# Fitting a nanobody to a polar cupin surface

A surface of loops and short strands, rich in charged and polar side chains, poses a chemical problem: water already suits it, so a binder must repay the water it displaces. Such is this site on a cupin type-2 domain-containing protein from the Microgenomates group.

Target, possibly one domain of the protein: MNHKENIDTLPTEQIHDGTAFVKRLVRVGKKNGRLQTFNYAWIKKGGQLESHAHPDGIEYYYFLSGSGKMLLDKDWLDVNSGDFVIVPPKTTHSLKNPHNEDLKFLTIRTLLT

Starting nanobody: QVQLVESGGGSVQPGESLRLSCQASGRSISGSSMAWYRQAPGKQRELVARIFSDGDTAYGDSAWGRFTISRDNTRNTVYLQMTSLNVEDTAVYYCNGIINGPDPDRRGERYWGRGTQVTVSS

Predicted starting complex, target first:
């Protein structure tokens, strides 16, 4: 793998029936220190990720474009371009796009140990 | 156990209307995200409409301006009002739900109904 790549050259994985997509920026299955994932992702209009929590890691979101709503525990927060969100361990989170533009963002997930 | 059962499908002529219903059982749909998808012969399943737990809605390109999704949480039911139907709307229509279980540590689960056939032909 090169030290520099453009996301246009990376494969796209569909993670719902046509509403959410991801490109993986780190090799799956390789040891990356405490880094579990580093993804470029987007949710098309009407998409929603299932709510979930990570018991052993911290997840970071950086929103690149579009807008949507992010669930943190019991609260839905508006998210827009330039916003970032830190999701502590055991925090229920979800993300939805009720708007017409794609909601595009980066995610990073790290292990605590 | 959660079940989603669609009804209201049938055969109609172009330009006519239909209302689909999705009855949920086993758990309340309050606080859930509910949707209609469809799959035409030889095509991938596609989102038709979604109604989020807070009442926001979104529509797929094929449904925009013609279909309306709504929910009645007291009857545990989701509806799809379809108007101005054309032959390209012929498909099996599926109810979908993203419904949280009682355990907050478990991922929310997706449920699918068996589908109801809508056929539009002259």
């Amino acid at each position: 793998m090169n030290h520099k790549e453009n996301i246009d050259t990376l494969p796209t994985e569909q993670i719902h029936d046509g509403t959410a997509f991801v490109k993986r920026l780190v090799r799956v299955g390789k040891k990356n220190g405490r880094l579990q994932t580093f993804n470029y992702a987007w949710i098309k209009k009407g998409g929603q990720l299932e709510s979930h929590a990570h018991p052993d890691g911290i997840e970071y979101y950086y929103f690149l474009s579009g807008s949507g709503k992010m669930l943190l525990d019991k609260d839905w927060l508006d998210v827009n371009s330039g916003d970032f969100v830190i999701v502590p361990p055991k925090t229920t989170h979800s993300l939805k796009n009720p708007h017409n533009e794609d909601l595009k963002f980066l995610t990073i997930r790290t292990l605590l140990t | 156990q959660v079940q989603l059962v669609e009804s209201g499908g049938g055969s109609v002529q172009p330009g006519e209307s239909l209302r689909l219903s999705c009855q949920a059982s086993g758990r309340s749909i309050s606080g859930s995200s509910m949707a209609w998808y469809r799959q035409a012969p030889g095509k991938q399943r596609e989102l038709v409409a979604r109604i989020f737990s807070d009442g926001d809605t979104a529509y797929g390109d094929s449904a925009w301006g013609r279909f309306t999704i709504s929910r009645d949480n007291t009857r545990n039911t989701v509806y799809l009002q379809m108007t101005s139907l054309n032959v390209e709307d012929t498909a099996v229509y599926y109810c979908n739900g993203i419904i949280n279980g009682p355990d907050p540590d478990r991922r929310g689960e997706r449920y699918w109904g068996r589908g109801t056939q809508v056929t539009v032909s002259s």

All structures and binding effects here, however plausible, are computed rather than measured. Numbering is sequential along each chain, not by an antibody scheme, and residues are the binder's unless assigned to the target. Each candidate is made from, and compared with, the best design so far: the incumbent.

## 1. Y59W

Does Y59W in CDR2 weaken or strengthen binding?

Prediction: It weakens binding and is dropped. Y59 only grazes target K45. The binder docks differently with W59, which packs against target P55 and shares a backbone hydrogen bond with target A53. New contacts need not mean a better pose.

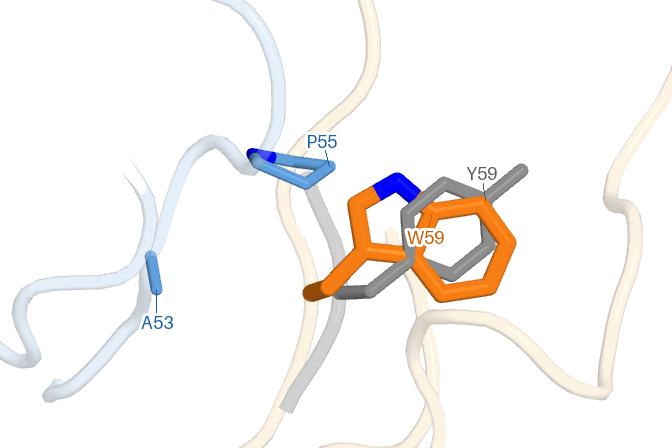
Y59W by target A53 and P55, old binder overlaid on the new pose (old side chain gray, new orange, target blue). The close-ups each come from a single predicted structure, whose polar contacts are dashed; the text follows the consensus of the predictions, so the two can differ.

## 2. F52L and I98W

Are F52L in CDR2 and I98W in CDR3 together expected to enhance or reduce affinity?

Prediction: Expected to reduce it, so neither stays. F52 rests against target G46, Q48, K96 and P98, and I98 against target Q48 and E50. In a changed pose, L52 meets target I15 and R24, while W98 meets target Q14, D17 and G18. Either swap could be responsible.

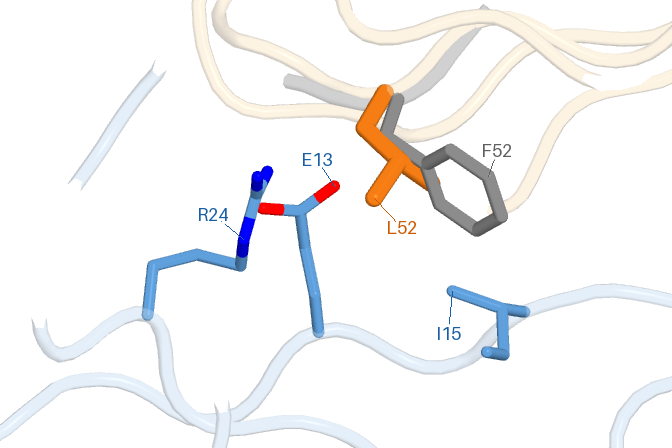
F52L by target E13, I15 and R24, old binder overlaid on the new pose.

## 3. F52N

Is F52N favourable or unfavourable for binding?

Prediction: Strongly unfavourable, and discarded. No reliable binding arrangement emerges. Small, polar asparagine probably cannot replace a broad ring lying across the target's glycine and proline.

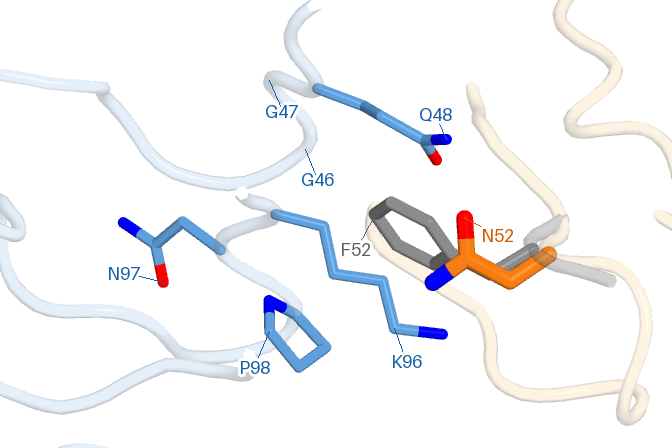
F52N overlaid on the earlier pose, by target G46, Q48, K96 and P98.

## 4. F52K

Does F52K make the binder stick better?

Prediction: No, binding is much worse, and F52 stays. The model finds no convincing placement. Lysine lacks the flat face, and its charge may also be repelled by target K69 and K96.

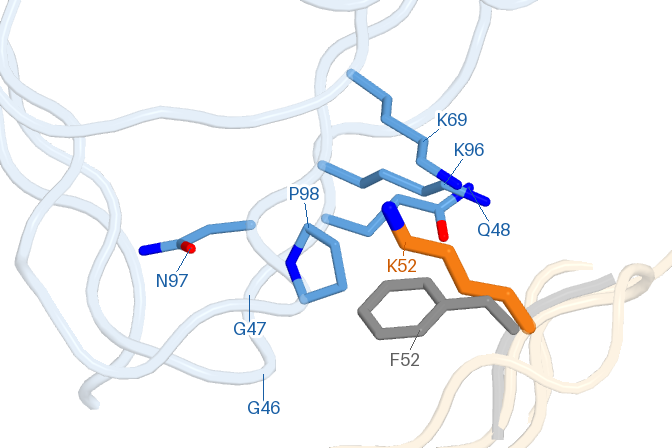
F52K overlaid on the earlier pose, by target G46, K69, K96 and P98.

## 5. R50K

Does R50K in CDR2 weaken or strengthen binding?

Prediction: It weakens binding, so R50 remains. Lysine keeps arginine's hydrogen bond to the target G46 backbone and adds one to target Q48. However, L47 leaves target G46, D54 loses its salt bridge to target K69, and N100 its bond to target S51. Charge alone apparently cannot reproduce arginine's fit.

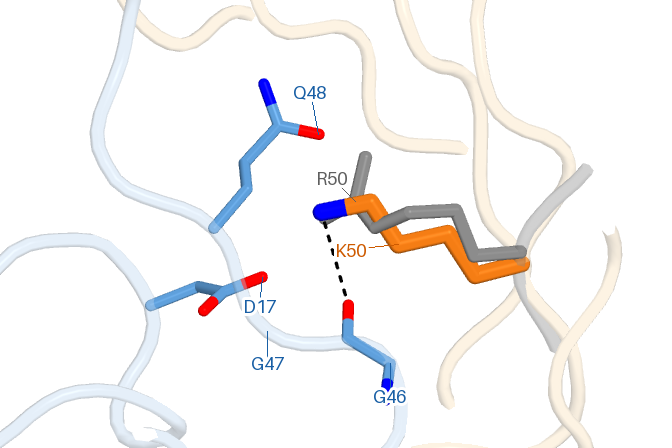
R50K by target D17, G46 and Q48.

## 6. P104G and R110K

Are the CDR3 swaps P104G and R110K expected to enhance or reduce affinity?

Prediction: Expected to do neither, and the incumbent stands. P104 skims target T92, while glycine makes no lasting contact. R110 hydrogen-bonds to target H16 and pairs with target E50; lysine pairs with target D17 instead, still touching E50. One salt bridge may compensate for another.

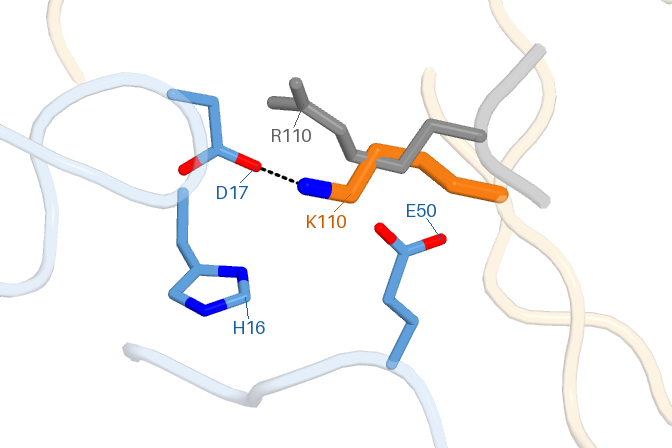
R110K by target H16, D17 and E50.

## 7. I98N

Is I98N favourable or unfavourable for binding?

Prediction: Unfavourable, so I98 stays. Asparagine gains a hydrogen bond to target E50, but neither it nor F52 now packs against target Q48. Polar side chains have hydrocarbon stems, and covering those with isoleucine seems worth more than the added bond.

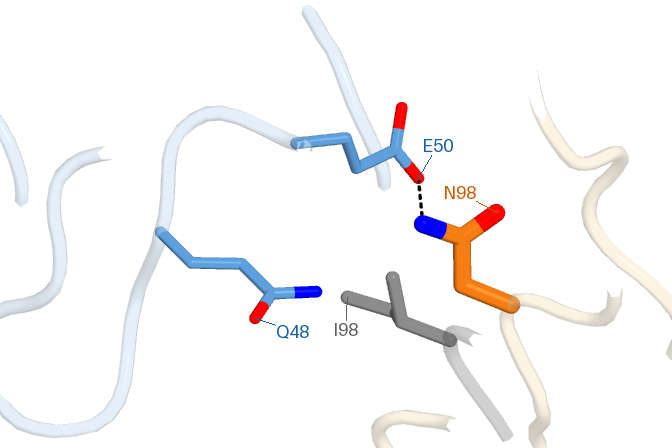
I98N by target Q48 and E50.

## 8. R107Q

Does R107Q in CDR3 make the binder stick better?

Prediction: No, binding stays roughly level, and the swap is not adopted. R107 lies against target E50 and H52, whereas glutamine only brushes target S51. The arginine's contacts appear dispensable.

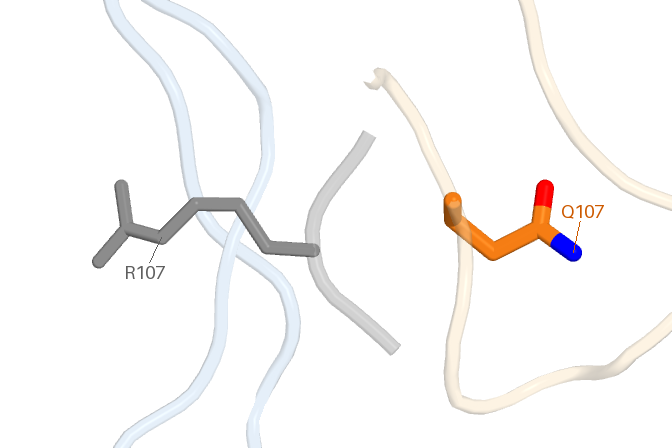
R107Q, old binder overlaid on the new pose, with no target residue close enough to draw.

## 9. F52Q

Does F52Q weaken or strengthen binding?

Prediction: It weakens binding greatly and is dropped. Again no dependable pose appears. Glutamine is longer than asparagine and lacks lysine's charge, so the missing ring is the likeliest shared cause.

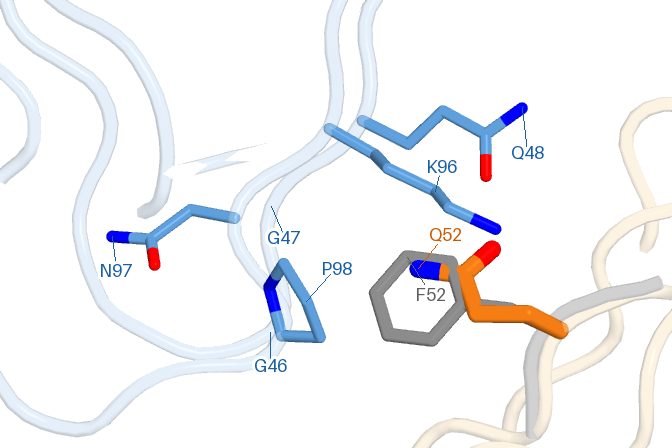
F52Q overlaid on the earlier pose, by target G46, Q48, K96 and P98.

## 10. D56R and P104V

Are D56R in CDR2 and P104V in CDR3 expected to enhance or reduce affinity?

Prediction: Expected to reduce it sharply, so both go. D56 pairs with target K69 and touches target P98, while P104 is peripheral; the candidate has no credible docking. Placing arginine beside the target's lysines plausibly causes repulsion, though valine may contribute.

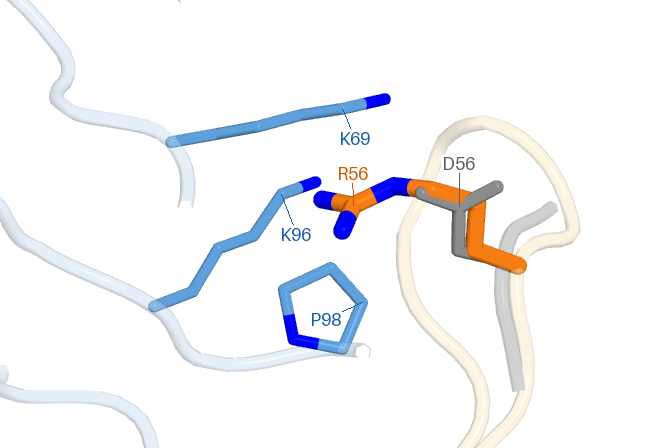
D56R overlaid on the earlier pose, by target K69, K96 and P98.

## 11. G101Y and R110M

Are G101Y and R110M, both in CDR3, favourable or unfavourable for binding?

Prediction: Favourable, and this candidate becomes the incumbent. G101 has no regular partner, but Y101 hydrogen-bonds through its backbone to target S51. M110 gives up arginine's bonds to target H16 and E50 and packs against target D17 and E50. N100 now bonds to the target S51 backbone, and the P102 backbone to target T92. The loop may be better seated, but neither swap can be credited alone.

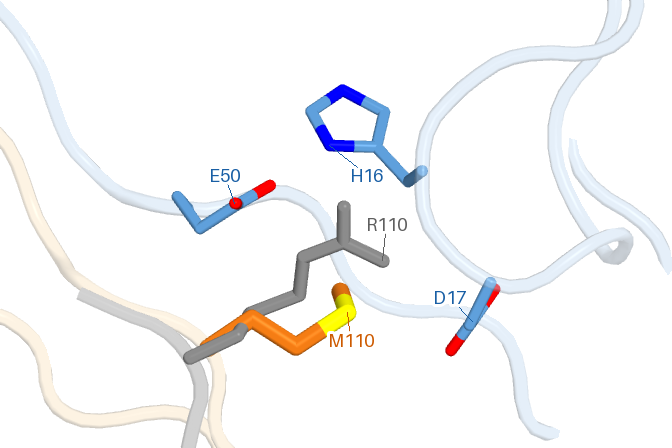
R110M by target H16, D17 and E50.

## 12. E109R

Does E109R in CDR3 make the binder stick better?

Prediction: Yes, it improves binding and joins G101Y and R110M in the incumbent. Both side chains only graze target E50, so contacts do not explain the gain. Replacing like-charge repulsion with attraction near that glutamate is a reasonable guess.

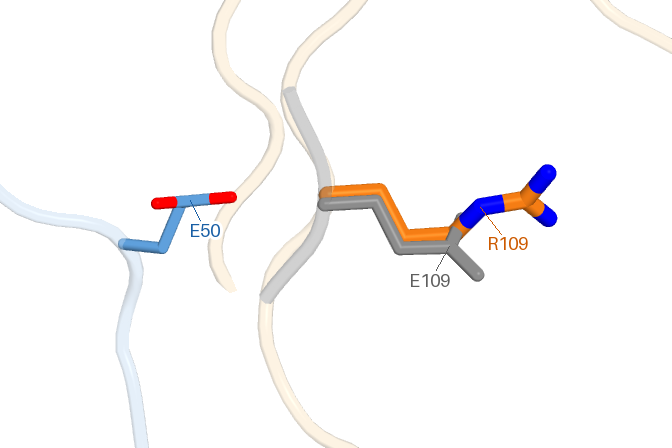
E109R by target E50.

## 13. R50H and D54E

Do R50H and D54E in CDR2 weaken or strengthen binding?

Prediction: They weaken it greatly, and neither stays. In the incumbent, R50 bonds to the target G46 backbone and also pairs with target D17, while D54 bridges target K69 and K96. The candidate finds no trustworthy pose. Shorter, mostly neutral histidine or longer glutamate could upset this geometry.

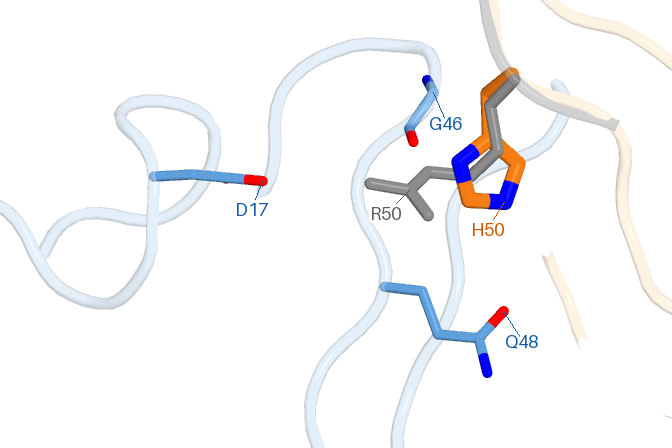
R50H overlaid on the earlier pose, by target D17, G46 and Q48.

## 14. F52S and T57V

Are F52S and T57V in CDR2 expected to enhance or reduce affinity?

Prediction: Expected to reduce it greatly, so both are dropped. The binder docks differently, with S52 leaving the ring's site to skim target E13 and R24. T57 only brushes target P98; V57 meets target H54 and P55. Ring loss fits the earlier results, though it is not isolated here.

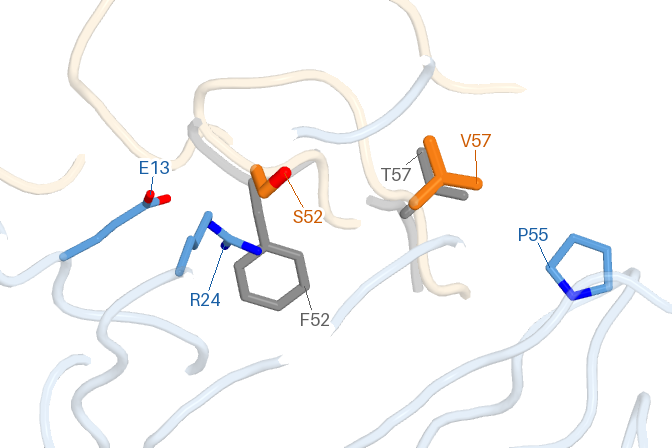
F52S and T57V by target E13, R24 and P55, old binder overlaid on the new pose.

## 15. G108R

Is G108R in CDR3 favourable or unfavourable for binding?

Prediction: Strongly unfavourable, so G108 remains. Its backbone hydrogen-bonds to target S51. Arginine packs against target E50 but loses those bonds, and N100 also loses its bond to the target S51 backbone. Glycine's smallness or flexibility probably permits the close approach.

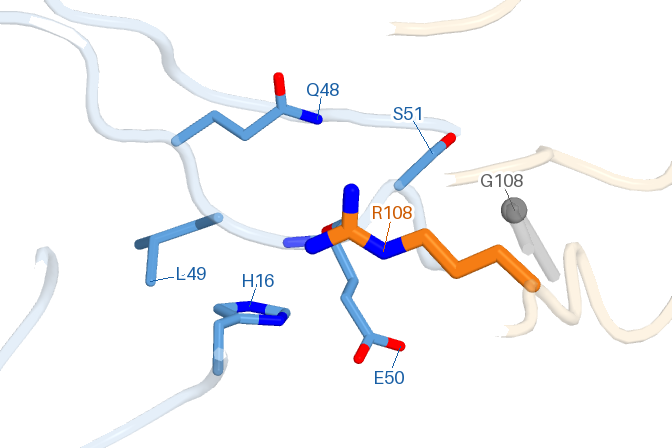
G108R by target H16, Q48, E50 and S51.

## 16. T57I and P104G

Do T57I and P104G make the binder stick better?

Prediction: No, they make binding worse and are discarded. Isoleucine, like threonine, hardly reaches target P98. P104 now packs against target K90, a contact glycine trades for a backbone bond to target T92. The cost cannot be assigned to either swap.

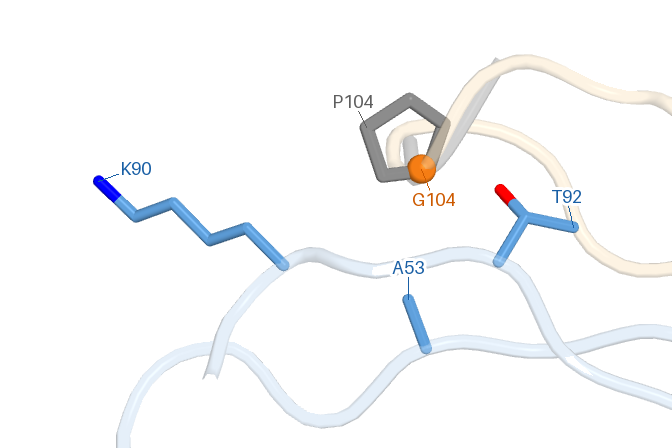
P104G by target A53, K90 and T92.

## 17. T57S

Does T57S weaken or strengthen binding?

Prediction: It weakens binding, so T57 stays. Both residues just skim target P98, leaving the loss unexplained by contacts. Threonine's combination of branching and a hydroxyl may support CDR2's shape.

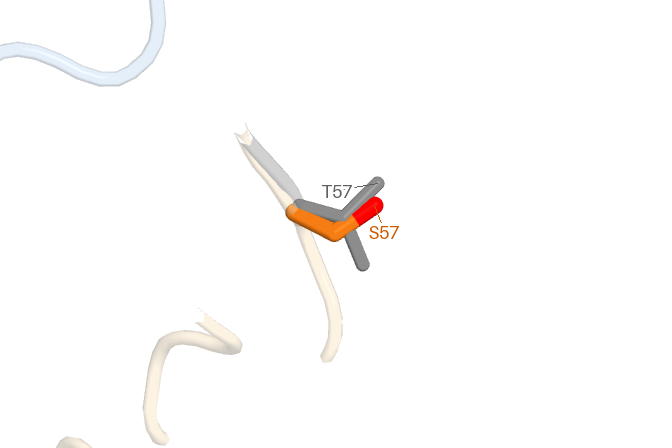
T57S, with no target residue close enough to draw.

## 18. I98T and P104S

Are I98T and P104S expected to enhance or reduce affinity?

Prediction: Expected to reduce it greatly, and neither stays. T98 still touches target E50 but loses target Q48; S104 leaves target K90 and grazes target A53. The backbone bonds from Y101 and P102 disappear too. Thinner packing, a looser loop, or both may be responsible.

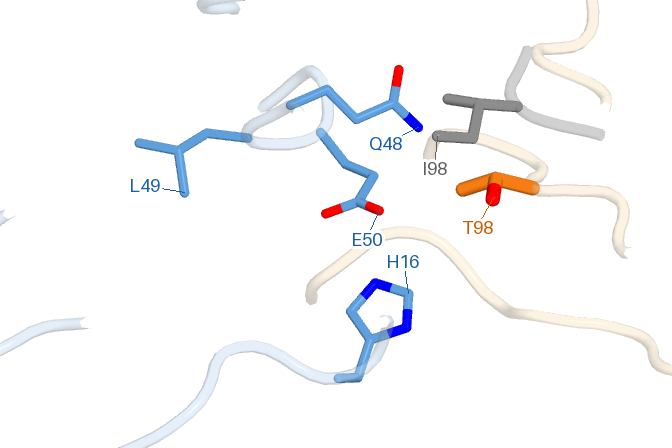
I98T by target H16, Q48, L49 and E50.

## What this target wants

The best design is candidate 12, carrying G101Y, E109R and R110M. It is predicted to bind far better than the start, with a confidently modelled interface.

Final nanobody: QVQLVESGGGSVQPGESLRLSCQASGRSISGSSMAWYRQAPGKQRELVARIFSDGDTAYGDSAWGRFTISRDNTRNTVYLQMTSLNVEDTAVYYCNGIINYPDPDRRGRMYWGRGTQVTVSS

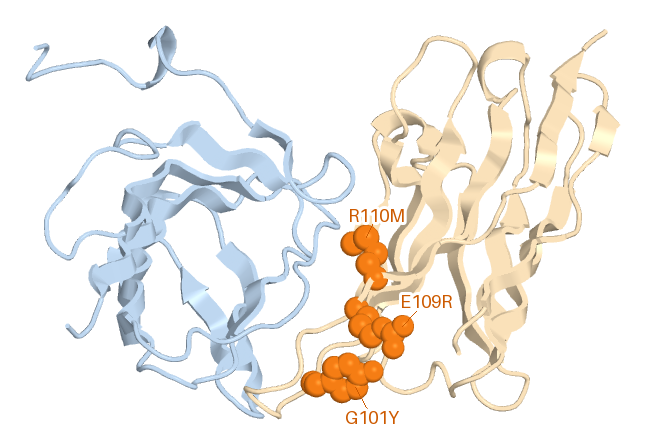
The final complex, target pale blue and binder pale orange, with side chains changed from the start as orange spheres.

The predictions favour phenylalanine at 52, covering target G46, Q48, K96 and P98, and isoleucine at 98 against target Q48 and E50. Around this core, they favour keeping complementary charges: R50 facing target D17, and D54 and D56 facing the target's lysines 69 and 96.

In CDR3, they favour glycine at 108 and backbone hydrogen bonding at target S51, along with the Y101 and M110 pairing and arginine at 109. P104 and T57 look worth retaining, for less certain reasons, while 107 tolerates glutamine.

The models argue against losing the ring at 52, polar residues at 98, bulk at 108, tryptophan at 59, lysine at 50 and, tentatively, positive charge at 56.